# Designing a minibinder for an actinomycete carrier domain-containing protein

Target sequence: MGLRTATRTGRGADINTDELSPESIQLWLTGLVARHVERPPMEIDRDVPLSEYGLDSVYVLALCADIEDHWGVSVEPTLMWDYPTIAGFGNALLELINESRPVS

Starting binder: PSPEEILLRKFLRKIKSGNRSSVEFVKENKEDIADQLEDISSRSSDPEVQYRVDEAFEALRAI

The predicted pose of the binder on its target:
Amino acid sequence: MGLRTATRTGRGADINTDELSPESIQLWLTGLVARHVERPPMEIDRDVPLSEYGLDSVYVLALCADIEDHWGVSVEPTLMWDYPTIAGFGNALLELINESRPVS
Amino acid sequence: PSPEEILLRKFLRKIKSGNRSSVEFVKENKEDIADQLEDISSRSSDPEVQYRVDEAFEALRAI
């Protein structure tokens, strides 16, 4: 369970159930992509292949670093070729995170 | 820092870590990565980005 300071209006740390869900992972990924391409998050479509936003091999390694920092899992860089959209990659990432957590 | 500088720092961290999957990915995509680094360099006037691009090329050559 993580304690995280939210930047949303006025709520402090009370959003910080670090619940692992397709929605939370997709939101996180959307924010990363939006920041990289310097566009509003609402312009990032979770079903559009990331290559259409011009994201490339350099970005793939940087994304792996962000995933390790945030979720604590190592991912193969080629995973993004197999699941090239935020929605598909997010689902694959969710499965990897669940596999890395030894909760029975 | 600019998005390009942040991107390059993370890229460099993965290469320099020596992680096997990352090193193999870079070896298989060396020319593509070099082209992308040149593209970043050509579009940025930020001295910090240029410095990181130079570091990235050095790291790429070491692989």

All structures and outcomes here are computed predictions, untested in the laboratory.

## Variant 1

In the binder's second helix, Phe25 lies against target Ser57, Val60, Leu61, Pro77 and Trp81, and Ile33 against Ser57 and Val58. After F25H and I33V, does the binder attach better than before?

Prediction: No, it attaches less well. His25 hydrogen-bonds to the backbone of target Ser57 but leaves Val60, while Val33 only grazes its partners. Both mutations remove hydrophobic bulk, which this surface probably needs. The starting binder stays.

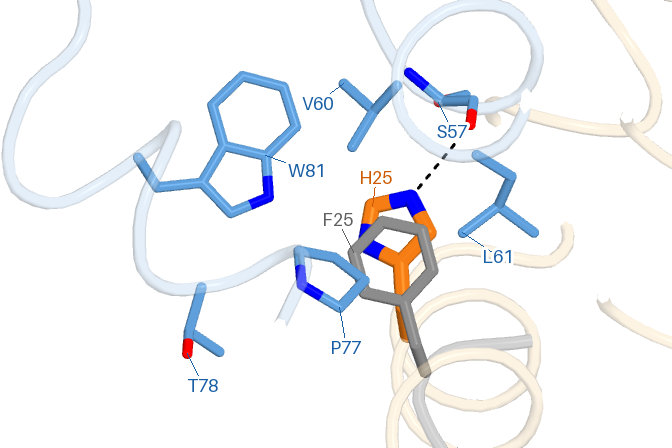
F25H near target Val60, Leu61, Pro77 and Trp81, with the old side chain gray, the new one orange and target residues blue. In every panel, a dashed line is a polar contact in that particular model; the text follows the consensus of the predictions, so the two can differ.

## Variant 2

Lys10, in the binder's first helix, touches target Ala62 and forms a salt bridge with Asp66; binder Val26 brushes target Leu61. Weaker or stronger: the binder with K10L and V26L?

Prediction: Much weaker. Leu26 rests on target Leu61 and Leu10 reaches Ala65, but the salt bridge is gone. Leaving an acidic group beside a hydrocarbon may cost more than the extra packing returns. Neither mutation is kept.

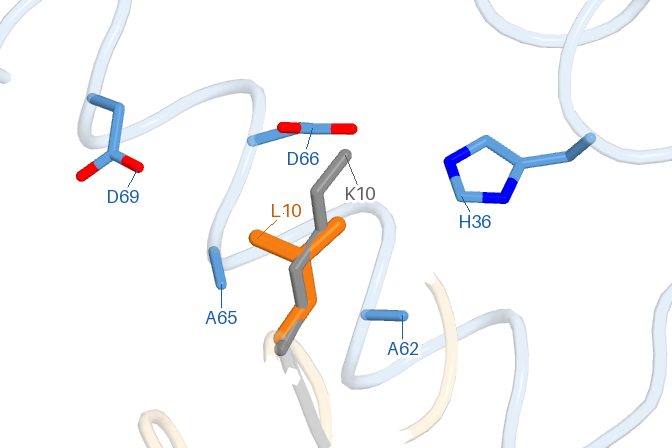
K10L beside target Ala62, Ala65 and Asp66.

## Variant 3

In the binder's second helix, Asp32 hydrogen-bonds to target Ser57, while Gln36 touches Asp56 and bonds to the backbone of Ser57 and Val58. Would you expect D32S and Q36S to loosen the hold?

Prediction: No, they tighten it. Ser32 keeps the bond to target Ser57, and Ser36 bonds to Asp56 in a target loop. Small hydroxyl groups seem to suit this spot, and removing a negative charge near Asp56 may help. This becomes the best design so far.

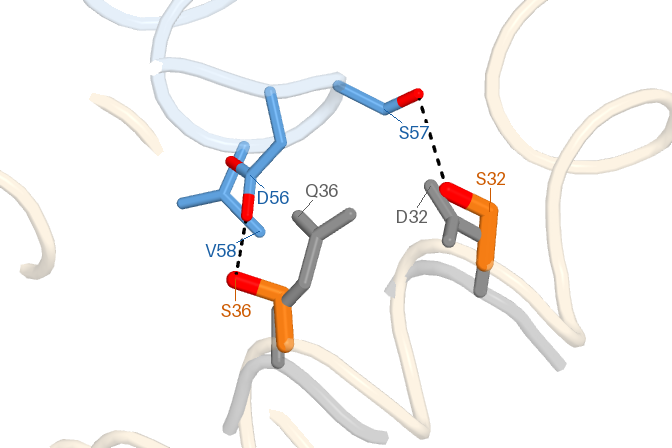
Q36S and D32S facing target Asp56, Ser57 and Val58.

## Variant 4

Binder Lys10 now meets target Ala62, Ala65 and Asp66; its neighbor Phe11 covers target Val58 and Leu61. Should K10H with F11L be considered a gain-of-binding variant?

Prediction: No, it loses binding heavily, and the model cannot place it reliably. Histidine is shorter than lysine and mostly uncharged, and leucine is smaller than phenylalanine, so both the salt bridge and the packing could suffer.

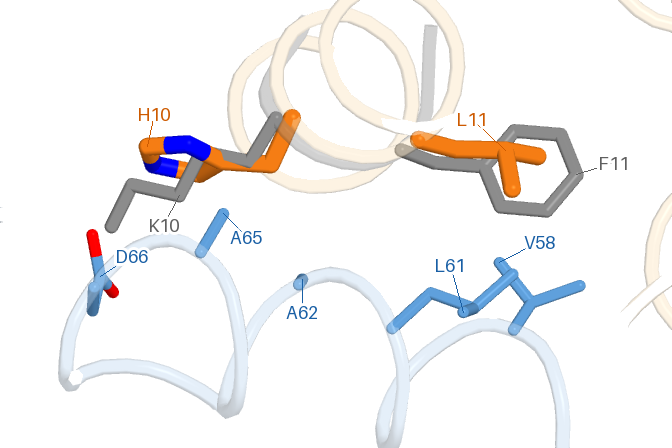
K10H and F11L with target Val58, Leu61 and Asp66.

## Variant 5

Binder Lys10 pairs with target Asp66, Ile15 skims target Leu61, and Asn29 touches target Trp81. If you tried K10Q, I15V and N29E, what would you anticipate for binding?

Prediction: An improvement. Gln10 hydrogen-bonds to target Asp66 and Asp69, Glu29 bonds to target Ser57, and Val15 stays peripheral. The added hydrogen bonds plausibly outweigh the lost salt bridge, though no single mutation can take credit. All three join D32S and Q36S in the best design so far.

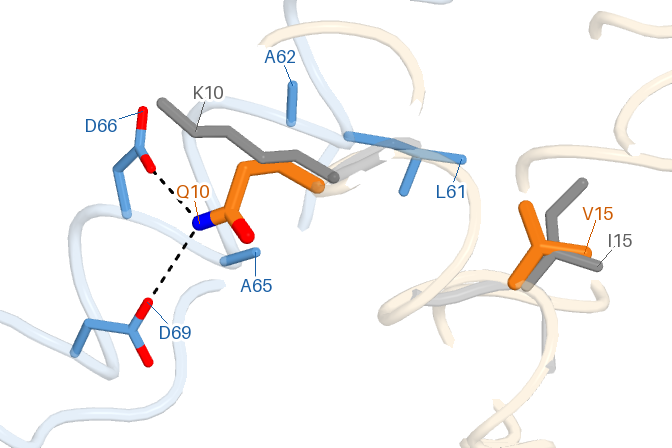
K10Q and I15V near target Leu61, Asp66 and Asp69.

## Variant 6

Binder Phe11 covers target Val58 and Leu61, Val15 skims Leu61, and Ser21 lightly touches Glu76 and Pro77. After F11R, V15A and S21T, does the binder attach better?

Prediction: No, far less well, and in a different orientation. Arg11 and Ala15 make no lasting contact, while Thr21 lands on target His36 and Glu38. A charge on the hydrophobic patch probably disfavors the original arrangement.

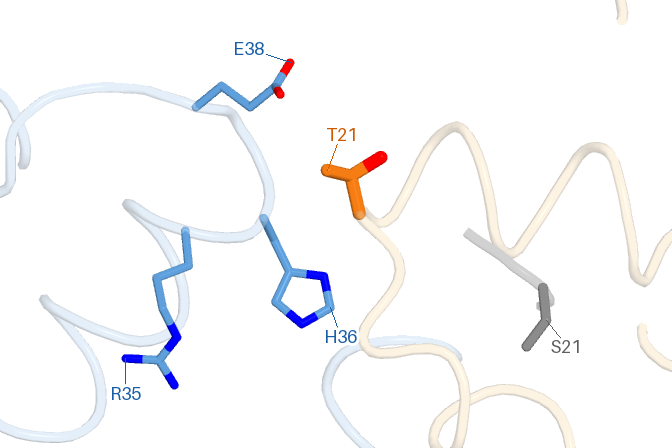
S21T near target Arg35, His36 and Glu38, with the old binder overlaid on the new pose.

## Variant 7

Binder Arg13 forms a salt bridge with target Asp69. Binder Lys14 forms another with Glu68 and lies along Leu61 and Cys64, while Phe25 occupies the patch by target Trp81. Weaker or stronger: the binder with R13L, K14I and F25H?

Prediction: Much weaker, with no trustworthy placement. The acidic residues on the target helix lose their positive partners, which may compound the hydrophobic loss suspected for His25 in variant 1.

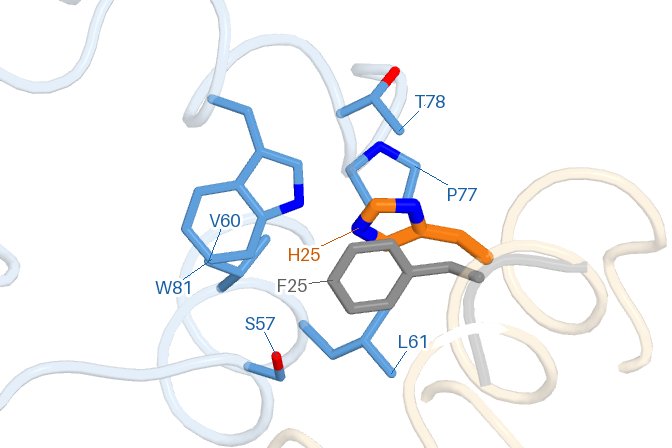
F25H near target Val60, Leu61 and Trp81, with the variant overlaid on the earlier pose.

## Variant 8

Leu7, in the binder's first helix, contacts target His36, Val58, Tyr59 and Ala62. Binder Gln10 bonds to target Asp66 and Asp69, and Ser21 brushes Glu76 and Pro77. Would you expect L7V, Q10K and S21A to loosen the hold?

Prediction: Yes, it loosens. Val7 no longer reaches target Val58, Lys10 trades the hydrogen bonds for a salt bridge with Asp66, and Ala21 remains marginal. The shorter reach at position 7 is one plausible cause.

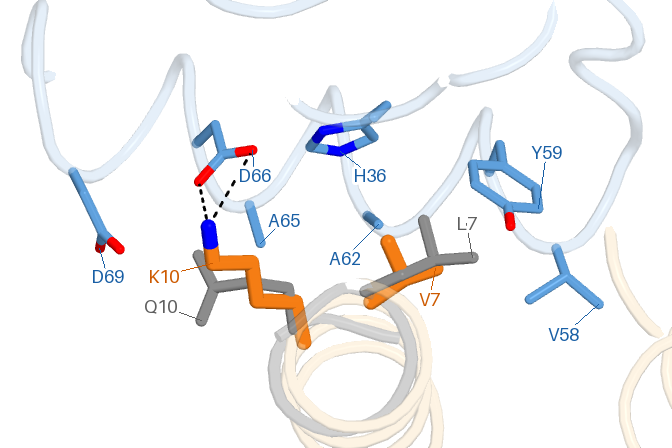
Q10K and L7V beside target Val58, Tyr59, Ala62 and Asp66.

## Variant 9

Binder Phe11 and Ile33 share target Val58, while binder Lys14 spans Leu61, Cys64 and Glu68. Should F11E, K14S and I33L be considered a gain-of-binding combination?

Prediction: No, it loses much of its binding, and its position is uncertain. Glutamate likely suits the hydrophobic patch poorly, and serine lacks lysine's reach and charge. Any effect of the milder I33L is obscured.

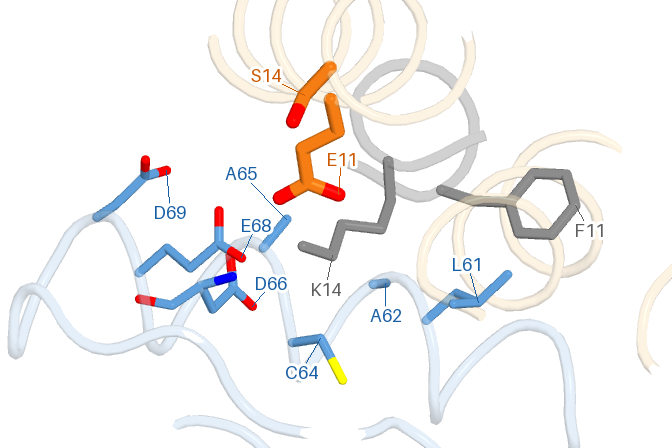
K14S and F11E near target Leu61, Cys64 and Glu68, with the variant overlaid on the earlier pose.

## Variant 10

Binder Gln10 bonds to target Asp66 and Asp69, and Lys14 pairs with target Glu68. If you tried Q10K and K14M, what would you anticipate?

Prediction: Essentially no change. Lys10 bridges to target Asp66, while Met14 gives up Glu68 but lies along Leu61, Cys64 and Ala65. Binder Arg13 also regains a bond to the Ala65 backbone. A long, unbranched chain may matter more than charge at position 14. The best design so far is unchanged.

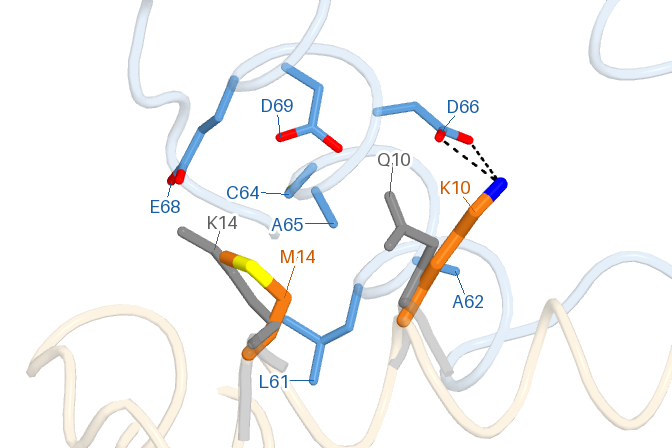
Q10K and K14M along target Leu61, Cys64, Ala65, Asp66 and Glu68.

## Variant 11

Binder Arg13 pairs with target Asp69, and Ile33 sits against target Ser57 and Val58. After R13T and I33W, does the binder attach better?

Prediction: No, far less well, and no dependable complex emerges. Threonine cannot form the salt bridge, and tryptophan may be too bulky for the space isoleucine fills.

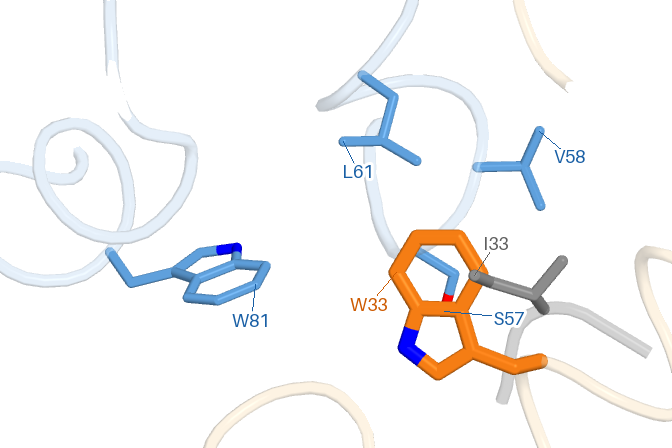
I33W near target Ser57, Val58, Leu61 and Trp81.

## Variant 12

Binder Leu7 and Phe11 together cover target Val58 and its neighbors, and Glu29 bonds to target Ser57. Weaker or stronger: the binder with L7A, F11Q and E29Q?

Prediction: Much weaker, without a reliable binding position. Shrinking one hydrophobic residue and making the other polar probably undermines the first helix's grip; E29Q cannot be judged separately.

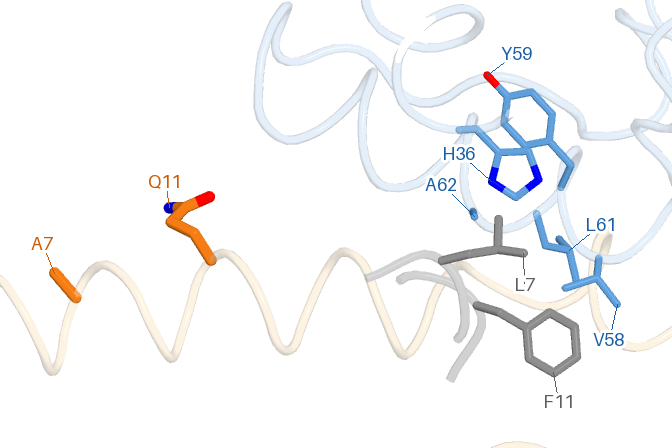
L7A and F11Q near target Val58, Tyr59 and Leu61, with the variant overlaid on the earlier pose.

## Variant 13

Binder Gln10 links target Asp66 and Asp69, while Ile33 gives Ser57 and Val58 a nonpolar partner. Would you expect Q10H and I33T to loosen the hold?

Prediction: Yes, it loosens greatly. His10 bonds to target Asp66 but not Asp69. Thr33 bonds to target Ser57 but leaves Val58, and binder Glu29 loses its Ser57 bond. The new polar contacts apparently cannot replace what is lost.

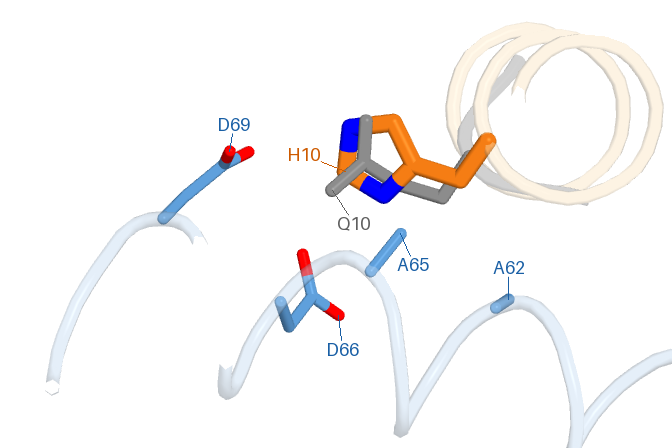
Q10H beside target Ala62, Ala65, Asp66 and Asp69.

## Variant 14

In the binder's second helix, Ser22 grazes target Leu61 and Pro77, and Glu29 bonds to Ser57. Should S22D with E29I be considered a gain-of-binding variant?

Prediction: No, binding drops sharply, and the model finds no convincing arrangement. Aspartate brings charge near nonpolar residues, and isoleucine's side chain cannot hydrogen-bond; either could be responsible.

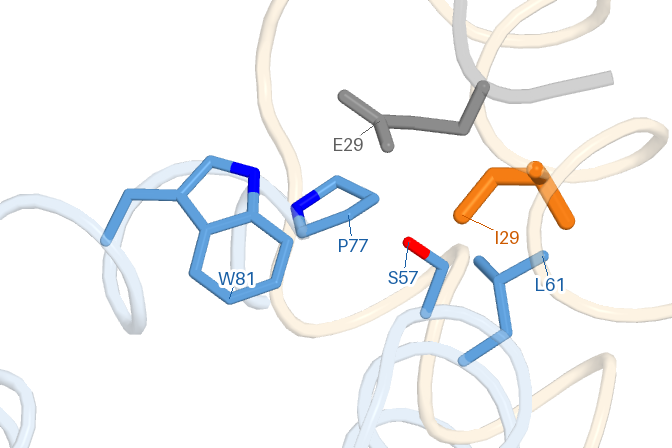
E29I near target Ser57 and Trp81, with the variant overlaid on the earlier pose.

## Variant 15

Binder Phe11 and Phe25 both contact target Leu61, with Phe25 also reaching Ser57, Val60, Pro77 and Trp81. If you tried F11L and F25L, what would you anticipate?

Prediction: A large decline. Leu11 retains target Val58 and Leu61, but Leu25 keeps only Leu61 and Pro77, and binder Glu29 loses its bond to Ser57. Hydrophobicity alone seems insufficient; the breadth of the rings probably matters.

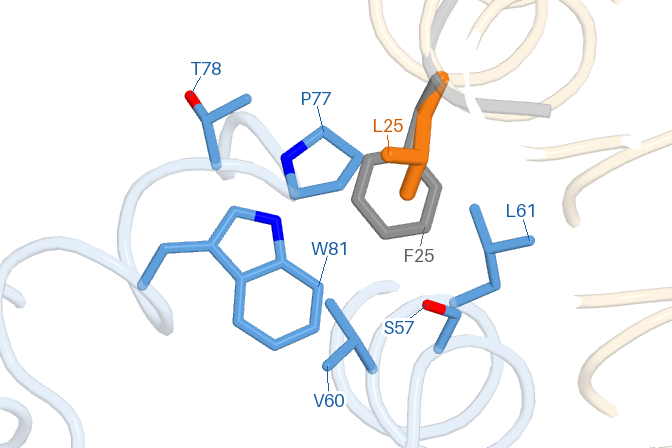
F25L facing target Val60, Leu61, Pro77 and Trp81.

## Variant 16

Binder Leu7 meets target His36, Val58, Tyr59 and Ala62, Arg13 pairs with Asp69, and Ser21 skims Glu76. After L7I, R13M and S21V, does the binder attach better?

Prediction: No, far less well. Val21 rests against target Glu76, but Ile7 misses Val58 and Ala62. Met13 makes no stable contact, and binder Gln10 also lets go of target Asp69. Poorer fit at position 7 and an unpartnered Asp69 may both contribute.

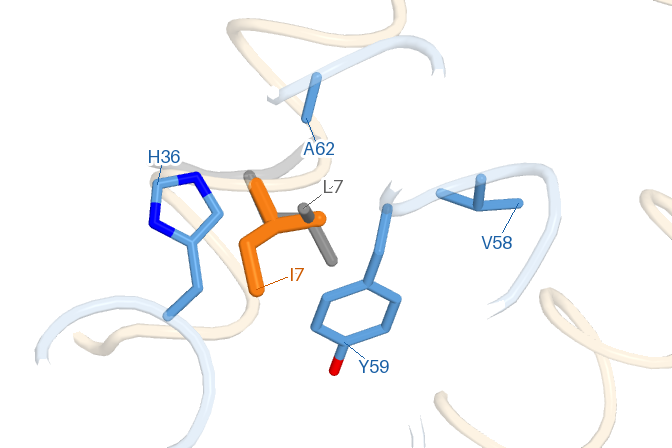
L7I beside target His36, Val58, Tyr59 and Ala62.

## Variant 17

Binder Phe11 covers target Val58 and Leu61, Val15 brushes Leu61, and Ser32 bonds to Ser57. Weaker or stronger: the binder with F11L, V15A and S32A?

Prediction: Much weaker, with its placement unresolved. Every side chain shrinks, probably thinning the cover over target Leu61, and Ala32 has no hydroxyl to offer.

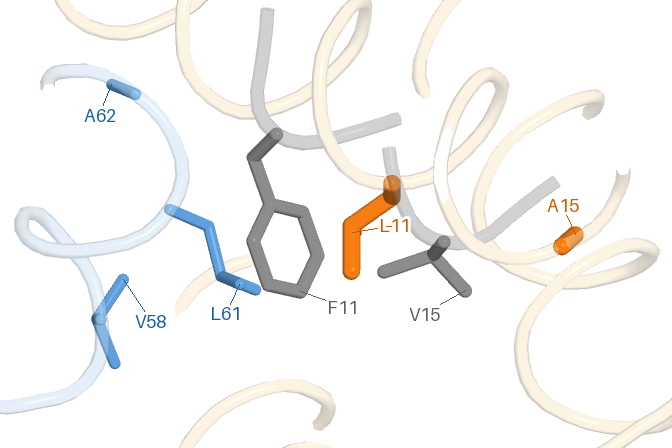
F11L and V15A near target Val58, Leu61 and Ala62.

## Variant 18

Binder Gln10 and Lys14 engage the target's acidic Asp66, Glu68 and Asp69, while Phe25 reaches target Trp81. Would you expect Q10Y, K14V and F25T to loosen the hold?

Prediction: Yes, severely, and no credible complex is found. Tyrosine may crowd position 10, while valine and threonine are probably too short to replace the lost contacts.

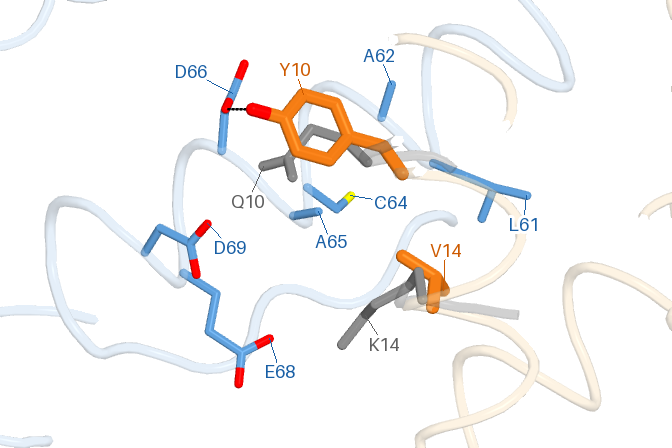
Q10Y and K14V along target Leu61, Asp66, Glu68 and Asp69.

## Variant 19

Binder Phe11 and Ile33 both lie against target Val58, which Leu37 just brushes. Should F11M, I33K and L37F be considered a gain-of-binding combination?

Prediction: No, it loses binding badly, and the model cannot settle on a position. Lysine puts a charge by target Val58 just as the ring at position 11 disappears, a likely mismatch. The role of Phe37 is unclear.

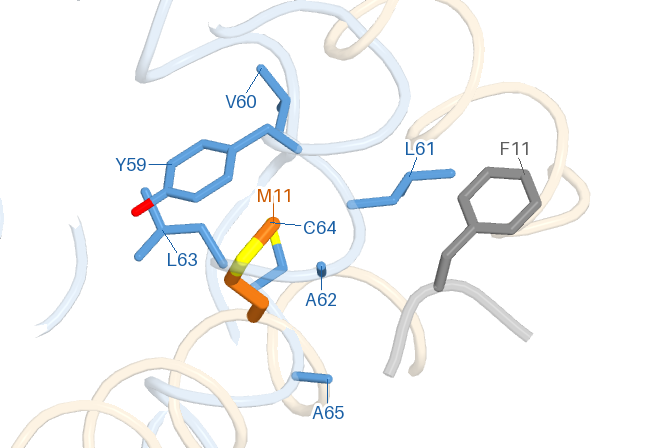
F11M near target Val60, Leu61 and Ala62, with the variant overlaid on the earlier pose.

## What this target wants from a binder

The best design overall is variant 5, which carries K10Q, I15V, N29E, D32S and Q36S and is predicted to bind better than the starting binder.

Final sequence: PSPEEILLRQFLRKVKSGNRSSVEFVKEEKESIADSLEDISSRSSDPEVQYRVDEAFEALRAI

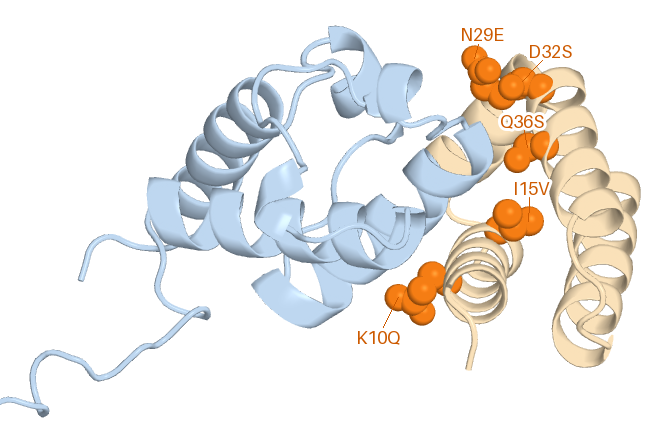
The whole final complex, with the target pale blue, the binder pale orange and side chains that differ from the start as orange spheres.

Because mutations always came in groups, preferences at individual positions are inferences. The predictions favor a well-fitted hydrophobic center: binder Leu7 against target Val58 and Tyr59, Phe11 over Val58 and Leu61, Phe25 across Val60, Leu61, Pro77 and Trp81, and Ile33 against Ser57 and Val58. Every variant that altered any of these fared worse.

Around that center, they favor polar partners. Binder Gln10 and Arg13 serve target Asp66 and Asp69, and a long chain at position 14 lies along Leu61 and Cys64. Lys10 with Met14 does about as well as Gln10 with Lys14. On the binder's second helix, Glu29 and Ser32 hydrogen-bond to target Ser57, and Ser36 to Asp56.

The predictions argue against shrinking the hydrophobic center, putting charges in it or forcing tryptophan into position 33. They also disfavor losing Arg13, shortening position 14, and placing leucine or a ring at position 10.